Side-chain replacements in a minibinder against a bacterial YjbQ family protein

The target was a bacterial YjbQ family protein, with the sequence: MVRYLEIRSRAKAEFIDITSMVREQVRGSGVTCGICHIFVLHTTAGLTINEGADPAVQRDILTYLDRLVPRDPYFTHKEGNSDAHIKSTLTGTSLTVFFNEGKLLLGTWQSIYLCEFDGPRQRKVALKIVSC

The starting design was a 74-residue minibinder: GLLKYAKQAKILVNAAEKAKDKKAALKKAFKILDRLAEELEADEDLTADEREIEKALLRAYKQALVKMYEKANQ

Backbone model:
């Protein structure tokens, strides 16, 4: 069974911590041990696991991605957002998170992020929970 | 629970707050906090609930150290 998260981004580019939403879906599944597959259903957003305790990390990642993939008049995509598509490709669109005893197996500093590259937008994330 | 790791993290935050050389003290505190997090993750005596509580407190203390570091760089 596939579960969905609906997430509203509020800026052009931002990382949104979805860890609590994922945790709630795992808890609500009644499955206490297994794998949570997470998949973003968009071509201009991504998923990553990175530090959740220091917001400077998120700012540095977004700042560097803007330097690496600036807007370029040579891009030919009619919507003009190829920079966001490239950032999505570089970041990736799926994650796997283990869980045991009803708890996500994350390191102390890790959070699960939806990476918005072309906001503000409504974003949909699919989760598939597989039991041990 | 006794909050073994959170109590040690609180001591680090208090020591960094009092330090004369804030930047040096904060760099040391971040390294020790990383080691505490590793020990927390490896501690087989904690229940799953106790571990989650300790993680949440360590994250809060790390955020406090980050704020001190940002002030020290202004």

All structures and effects on binding were computed from models of the complex, not measured.

The first mutant combined K55Q and A56S in the binder's third helix and was predicted to leave binding about the same. Like Lys55, Gln55 hydrogen-bonded to the backbone of target Leu106 and lay against target Thr108, while position 56 made no lasting contact. Binder Glu52 gained a salt bridge to target Lys103 and binder Leu58 reached Thr108, but the starting design remained the incumbent, the best design so far.

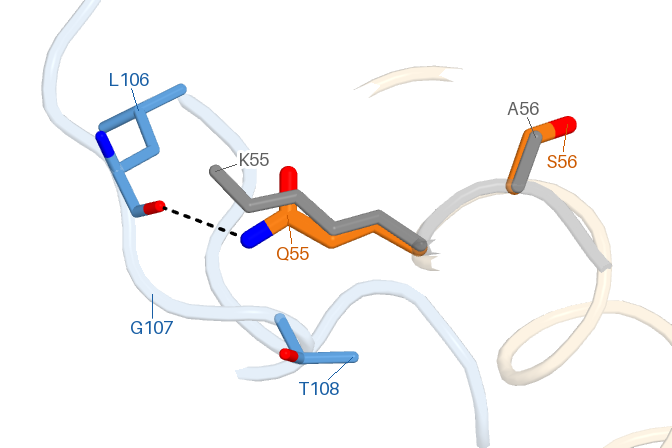
K55Q and A56S with target Leu106, Gly107 and Thr108, showing old side chains in gray, new ones in orange and target residues in blue. Throughout, dashed lines are the polar contacts of just the one model drawn; the text goes by what most predictions agree on, which may be fewer bonds.

Pairing K55Q with A29G also had little effect on predicted binding. Position 29, in the binder's second helix, engaged the target as neither alanine nor glycine. Gln55 kept its bond to target Leu106 and added one to target Thr108, without evident benefit.

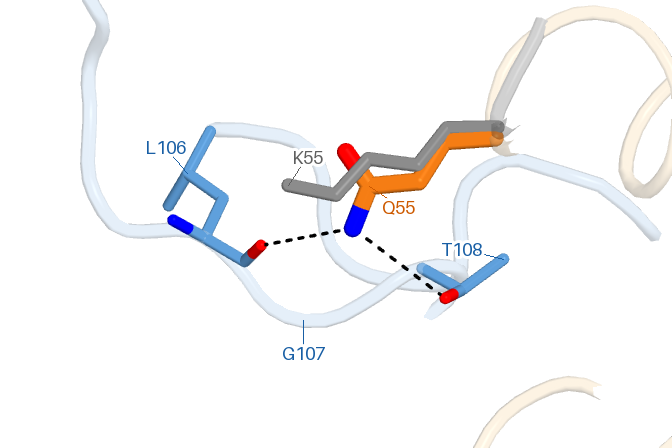
K55Q beside target Leu106, Gly107 and Thr108.

With D34N and E70D, binding was expected to hold steady. Asn34, in the binder's second helix, preserved the aspartate's hydrogen bond to target Trp109, which suggested that this contact needed no charge. Shortening binder Glu70 withdrew a negative charge from near target Asp54, but any relief of repulsion brought the pair no advantage.

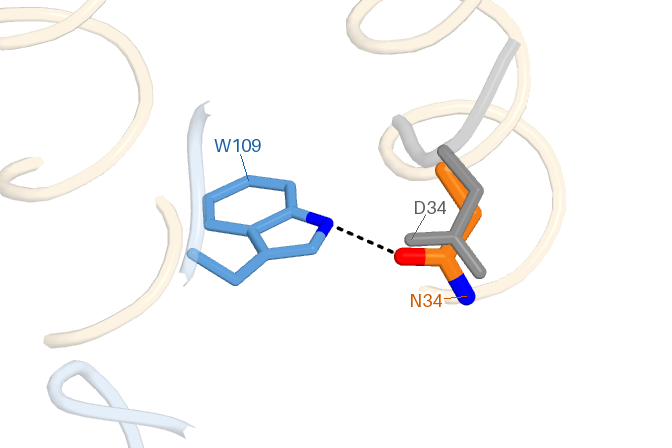
D34N beside target Trp109.

The replacements L33I and D45K made no appreciable difference to modelled binding. Isoleucine at binder position 33 rested against target Trp109 as leucine had, one aliphatic side chain standing in for another. Position 45, in a binder loop, had no stable target partner with either charge.

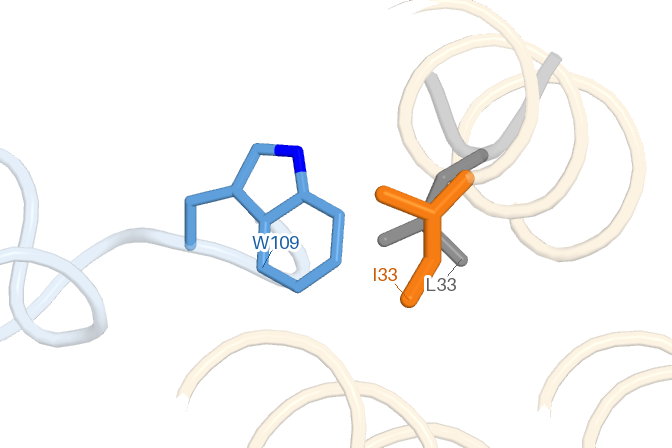
L33I beside target Trp109.

A mutant carrying E41N and L58N was predicted to diminish binding sharply. In the incumbent, Glu41 lay against target Gly107 and hydrogen-bonded to both the backbone and side chain of target Thr108, while binder Leu58 covered part of target Trp109. The mutant could not be placed reliably on the target. It may have weakened a polar anchor, a hydrophobic contact or both.

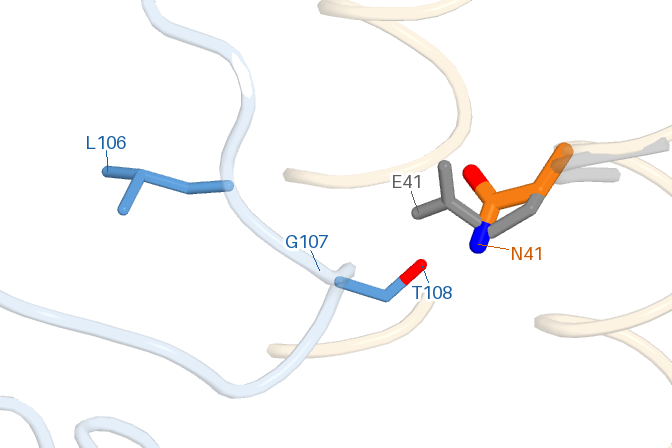
E41N, overlaid on the incumbent's pose, with target Leu106, Gly107 and Thr108.

On its own, K55Q left predicted binding essentially unchanged. Gln55 stayed against target Thr108, although here it lacked the hydrogen bond to the backbone of target Leu106. Binder Glu52 again paired with target Lys103, and binder Leu58 again met Thr108, perhaps offsetting that loss.

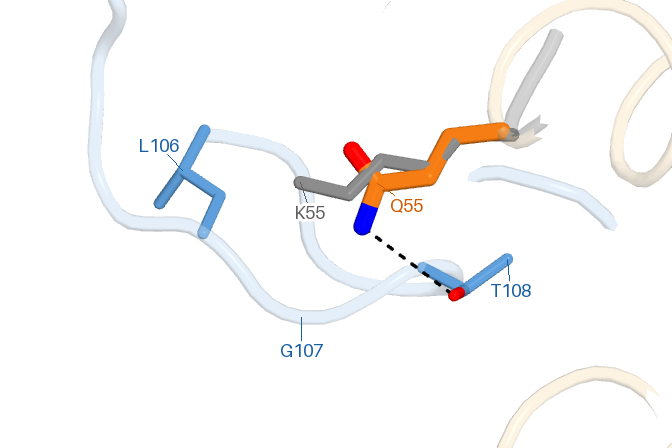
K55Q with target Leu106, Gly107 and Thr108.

Together, A37I and R59K greatly diminished binding in the prediction, and no dependable pose emerged. Binder Ala37 had fitted against target Thr108 and Trp109. Binder Arg59 had lain along target Gly52 and Trp109, hydrogen-bonding to target Ser111 and the backbone of target Thr108 and Gln110. Lysine could probably not sustain the network of a guanidinium group, and isoleucine may have crowded the alanine's site, but the two effects were not separated.

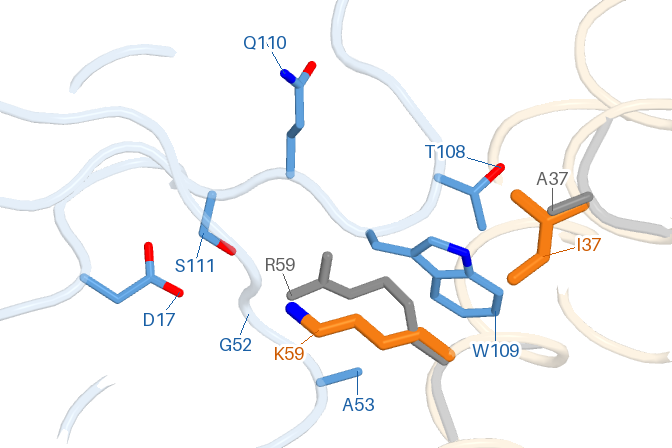
R59K and A37I, overlaid on the incumbent's pose, with target Gly52 and Thr108 through Ser111.

The L40F and R51E mutant was expected to diminish binding. Binder position 40 only grazed target Thr108 with either side chain. The binder's new Glu51 formed a salt bridge to target Lys103, but binder Asp49 and Glu52 lost their contacts with that lysine, Glu52 pairing with target Arg27 instead. Binder Ala48 also left target Glu101. The added acid may therefore have disturbed an existing arrangement more than it reinforced it, though Phe40 could have contributed.

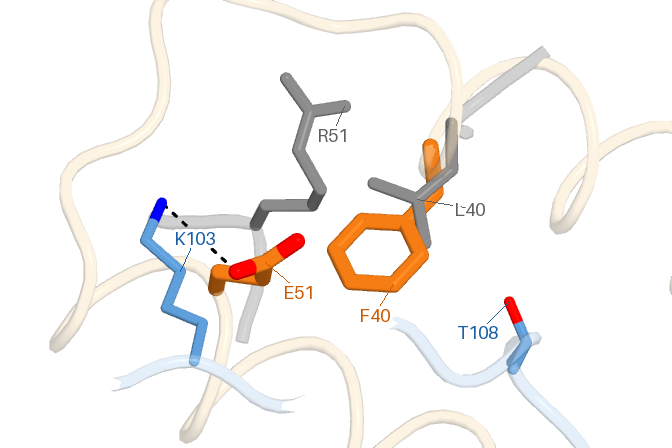
L40F and R51E with target Lys103 and Thr108.

Predicted binding was also diminished by E41H with K55E. Binder His41 merely brushed target Leu106, giving up the glutamate's hold on target Gly107 and Thr108. Binder Glu55 hydrogen-bonded to Thr108 but no longer to the Leu106 backbone. Both replacements thus removed bonds to the main chain of this target loop, and either could have been responsible.

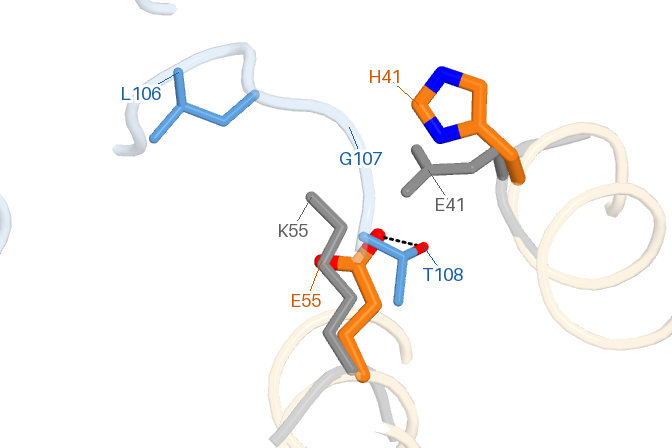
K55E and E41H with target Leu106, Gly107 and Thr108.

Combining L33I with E41D was predicted to boost binding, and this mutant became the incumbent. Binder Ile33 still met target Trp109, Asp41 retained the glutamate's contacts with target Gly107 and Thr108, and binder Leu58 now reached Thr108 too. A shorter, less flexible acid might have held the loop at a smaller entropic cost. The earlier neutral result for L33I with D45K was consistent with that reading, although E41D was not tested alone.

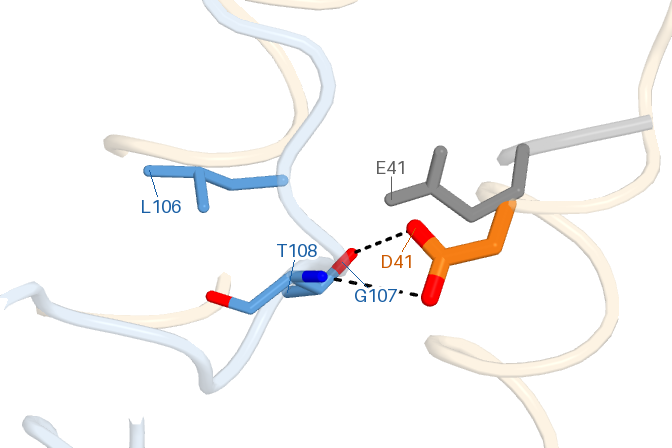
E41D beside target Leu106, Gly107 and Thr108.

Introduced into the new incumbent, D34L and L58A diminished modelled binding. Leu34 could not make the aspartate's hydrogen bond to target Trp109, and Ala58 scarcely reached either that tryptophan or target Thr108. Binder Ile33 lost its contact with Trp109 as well. The pair appeared to have opened up the enclosure around the indole ring.

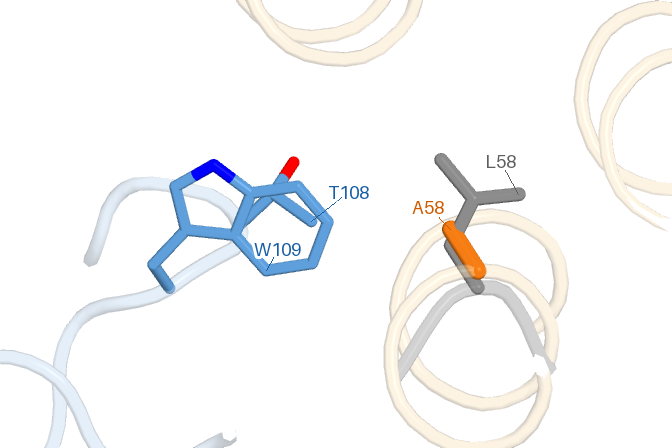
L58A beside target Thr108 and Trp109.

For A37G with R59P, the prediction was severely diminished binding. The binder's position became uncertain, so new contacts could not be assigned. Glycine removed the methyl group that had touched target Thr108 and Trp109, and proline could offer none of the arginine's hydrogen bonds to the target stretch from Thr108 to Ser111. Both residues also tend to destabilize helices, which may have compounded the loss.

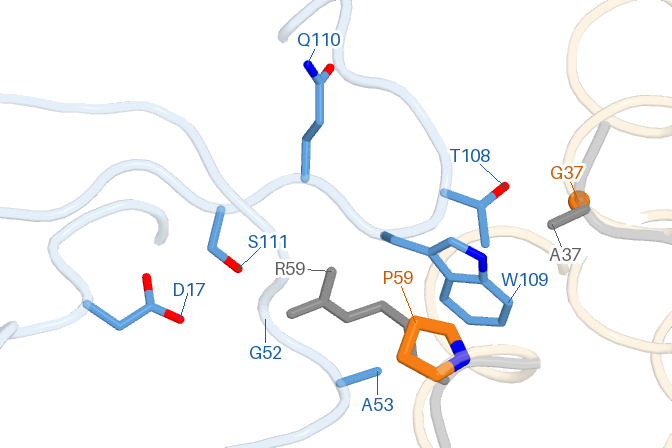
R59P and A37G, overlaid on the incumbent's pose, with target Gly52 and Thr108 through Ser111.

The pair L40G and K62R was computed to diminish binding markedly, and it yielded no trustworthy arrangement of the complex. Binder Lys62 had formed a salt bridge with target Glu51 while lying against target Ala53 and Trp109. Arginine kept the charge, but its broader head may have fitted poorly. Alternatively, although binder Leu40 hardly touched the target, glycine there may have loosened the second helix.

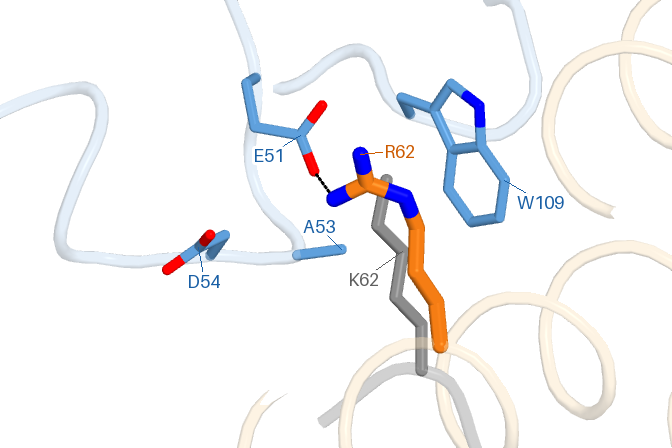
K62R with target Glu51, Ala53, Asp54 and Trp109.

No real change in binding was predicted for K10R. The position lay in the binder's first helix, where neither lysine nor arginine made a persistent contact with the target.

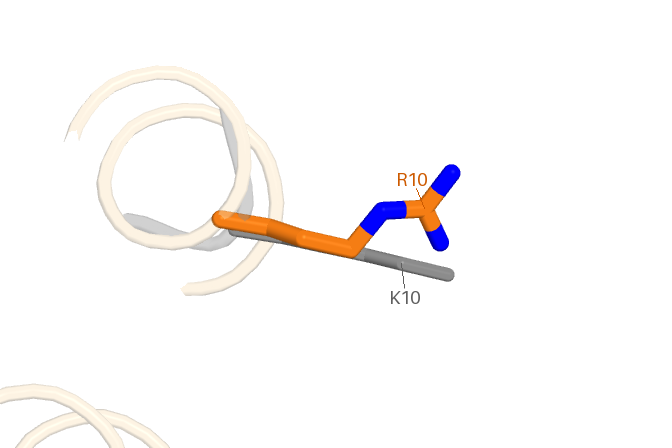
K10R, with no target residue near enough to be drawn.

When L40A accompanied D41S, expected binding was strongly diminished, and the binder had no well-defined placement. Serine lacked the reach and charge of binder Asp41 and probably could not reproduce its hydrogen bonds to target Thr108. However, this mutant, like the one containing L40G, also truncated binder Leu40, so a structural role for that leucine remained possible.

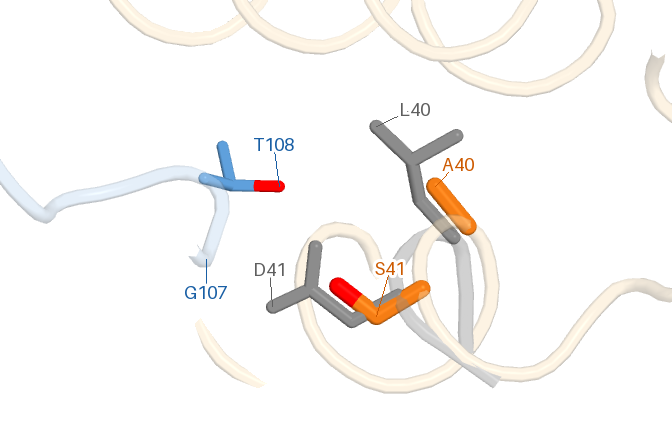
D41S and L40A, overlaid on the incumbent's pose, with target Gly107 and Thr108.

The mutant bearing E38D and K55Q boosted predicted binding, and both replacements were carried forward. Binder position 38 had no steady target contact before or after, and Gln55 kept the lysine's contacts with target Leu106 and Thr108. The gains lay elsewhere: binder Asp41 settled against Thr108, while binder Ala48 touched target Lys103 and binder Glu52 formed a salt bridge with it. Since K55Q had been neutral in the starting design, the benefit may have depended on Asp38 or on the replacements already adopted. The contacts did not distinguish these possibilities.

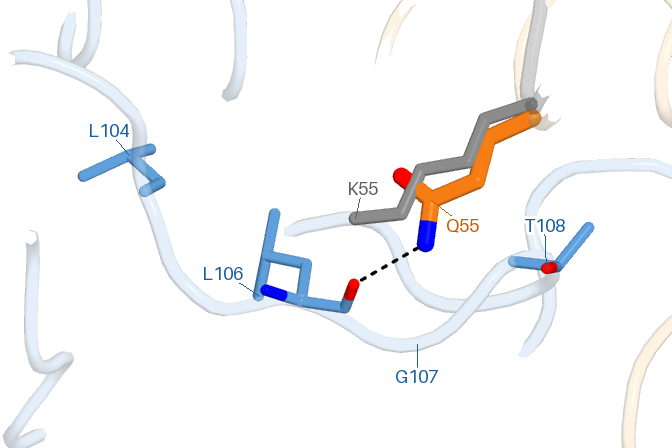
K55Q with target Leu104, Leu106, Gly107 and Thr108.

The single replacement Y69R was predicted to boost binding and joined the incumbent. Tyr69, near the end of the binder's third helix, had made no stable contact, whereas arginine formed a salt bridge with target Asp54. That acid already lay against binder Val66, and a long, positively charged side chain plausibly supplied the complementary charge that valine could not.

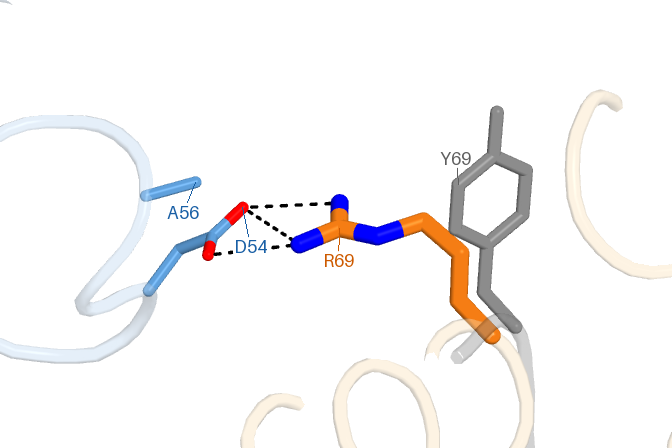
Y69R beside target Asp54 and Ala56.

Modelled binding was indifferent to A56S, which was not retained. As in the first mutant, neither alanine nor serine at this third-helix position engaged the target consistently.

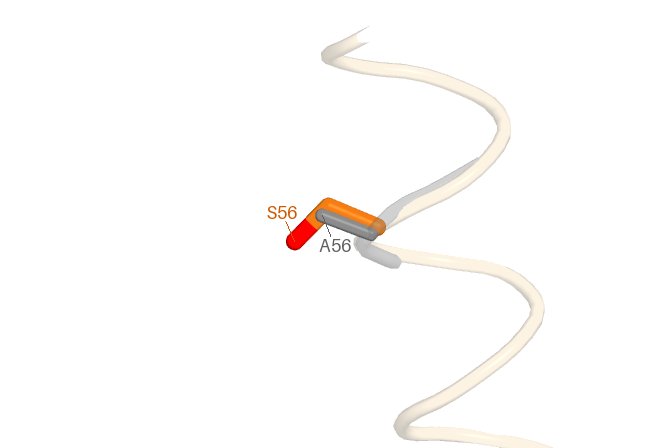
A56S, with no target residue near enough to be drawn.

With Q55F, binding was predicted to diminish substantially. Phe55 lay against target Gly107 and Thr108 but lost the hydrogen bond to the backbone of target Leu106, and binder Arg59 no longer rested on Thr108. The missing bond was unlikely to be the whole cause, since the lone K55Q mutant had lacked it without penalty. A rigid, bulky ring more probably suited this loop less well than a flexible polar side chain.

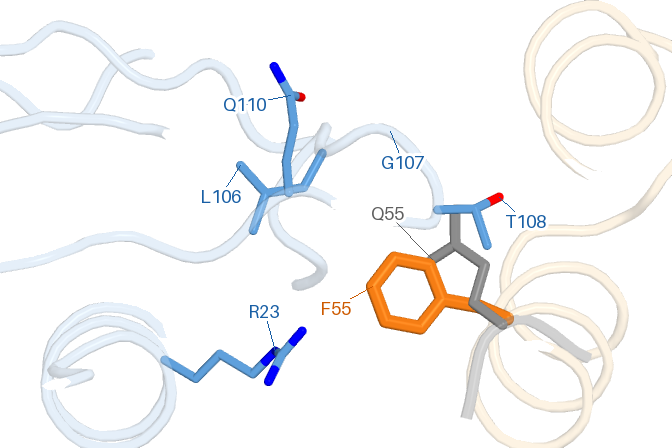
Q55F with target Arg23, Leu106, Gly107, Thr108 and Gln110.

The best design overall carried L33I, E38D, E41D, K55Q and Y69R. Its interface was modelled with confidence, and it was predicted to bind far better than the starting design. Its sequence was: GLLKYAKQAKILVNAAEKAKDKKAALKKAFKIIDRLADELDADEDLTADEREIEQALLRAYKQALVKMREKANQ

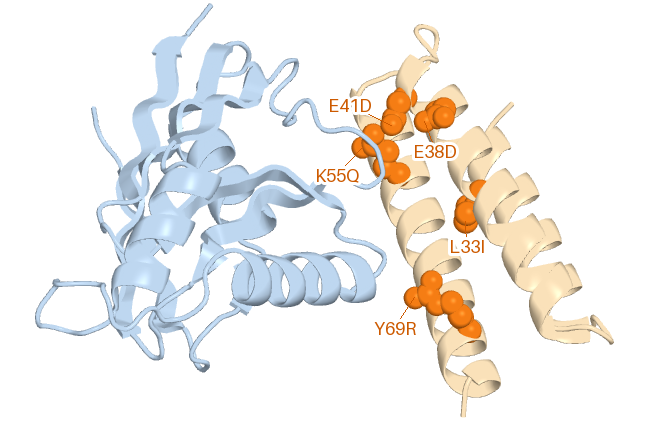
The final complex, with the target in pale blue, the binder in pale orange and side chains that differ from the start as orange spheres.

Taken together, the predictions favored a binder whose second and third helices gripped the target loop from Leu106 to Trp109. Target Trp109 was best surrounded by aliphatic side chains at binder positions 33 and 58, a small alanine at 37 and a hydrogen-bond acceptor, aspartate or asparagine, at 34. The loop's polar groups were served by an acid at binder position 41, aspartate in the best design, by glutamine or lysine at 55, and by arginine at 59. Around this core, the predictions favored complementary charges: binder Asp49 and Glu52 facing target Lys103, binder Lys62 facing target Glu51, and binder Arg69 facing target Asp54, the only gain traced to a single replacement. In the final model, binder Glu70 also paired with the target's own Arg59.

The clearest feature to avoid was phenylalanine at binder position 55. On the less direct evidence of paired replacements, the predictions also disfavored removing the acid at 41, exchanging binder Ala37, Arg59 or Lys62 even for similar residues, losing leucine at 40 or 58, placing leucine at 34, and adding a further acid at 51 near target Lys103.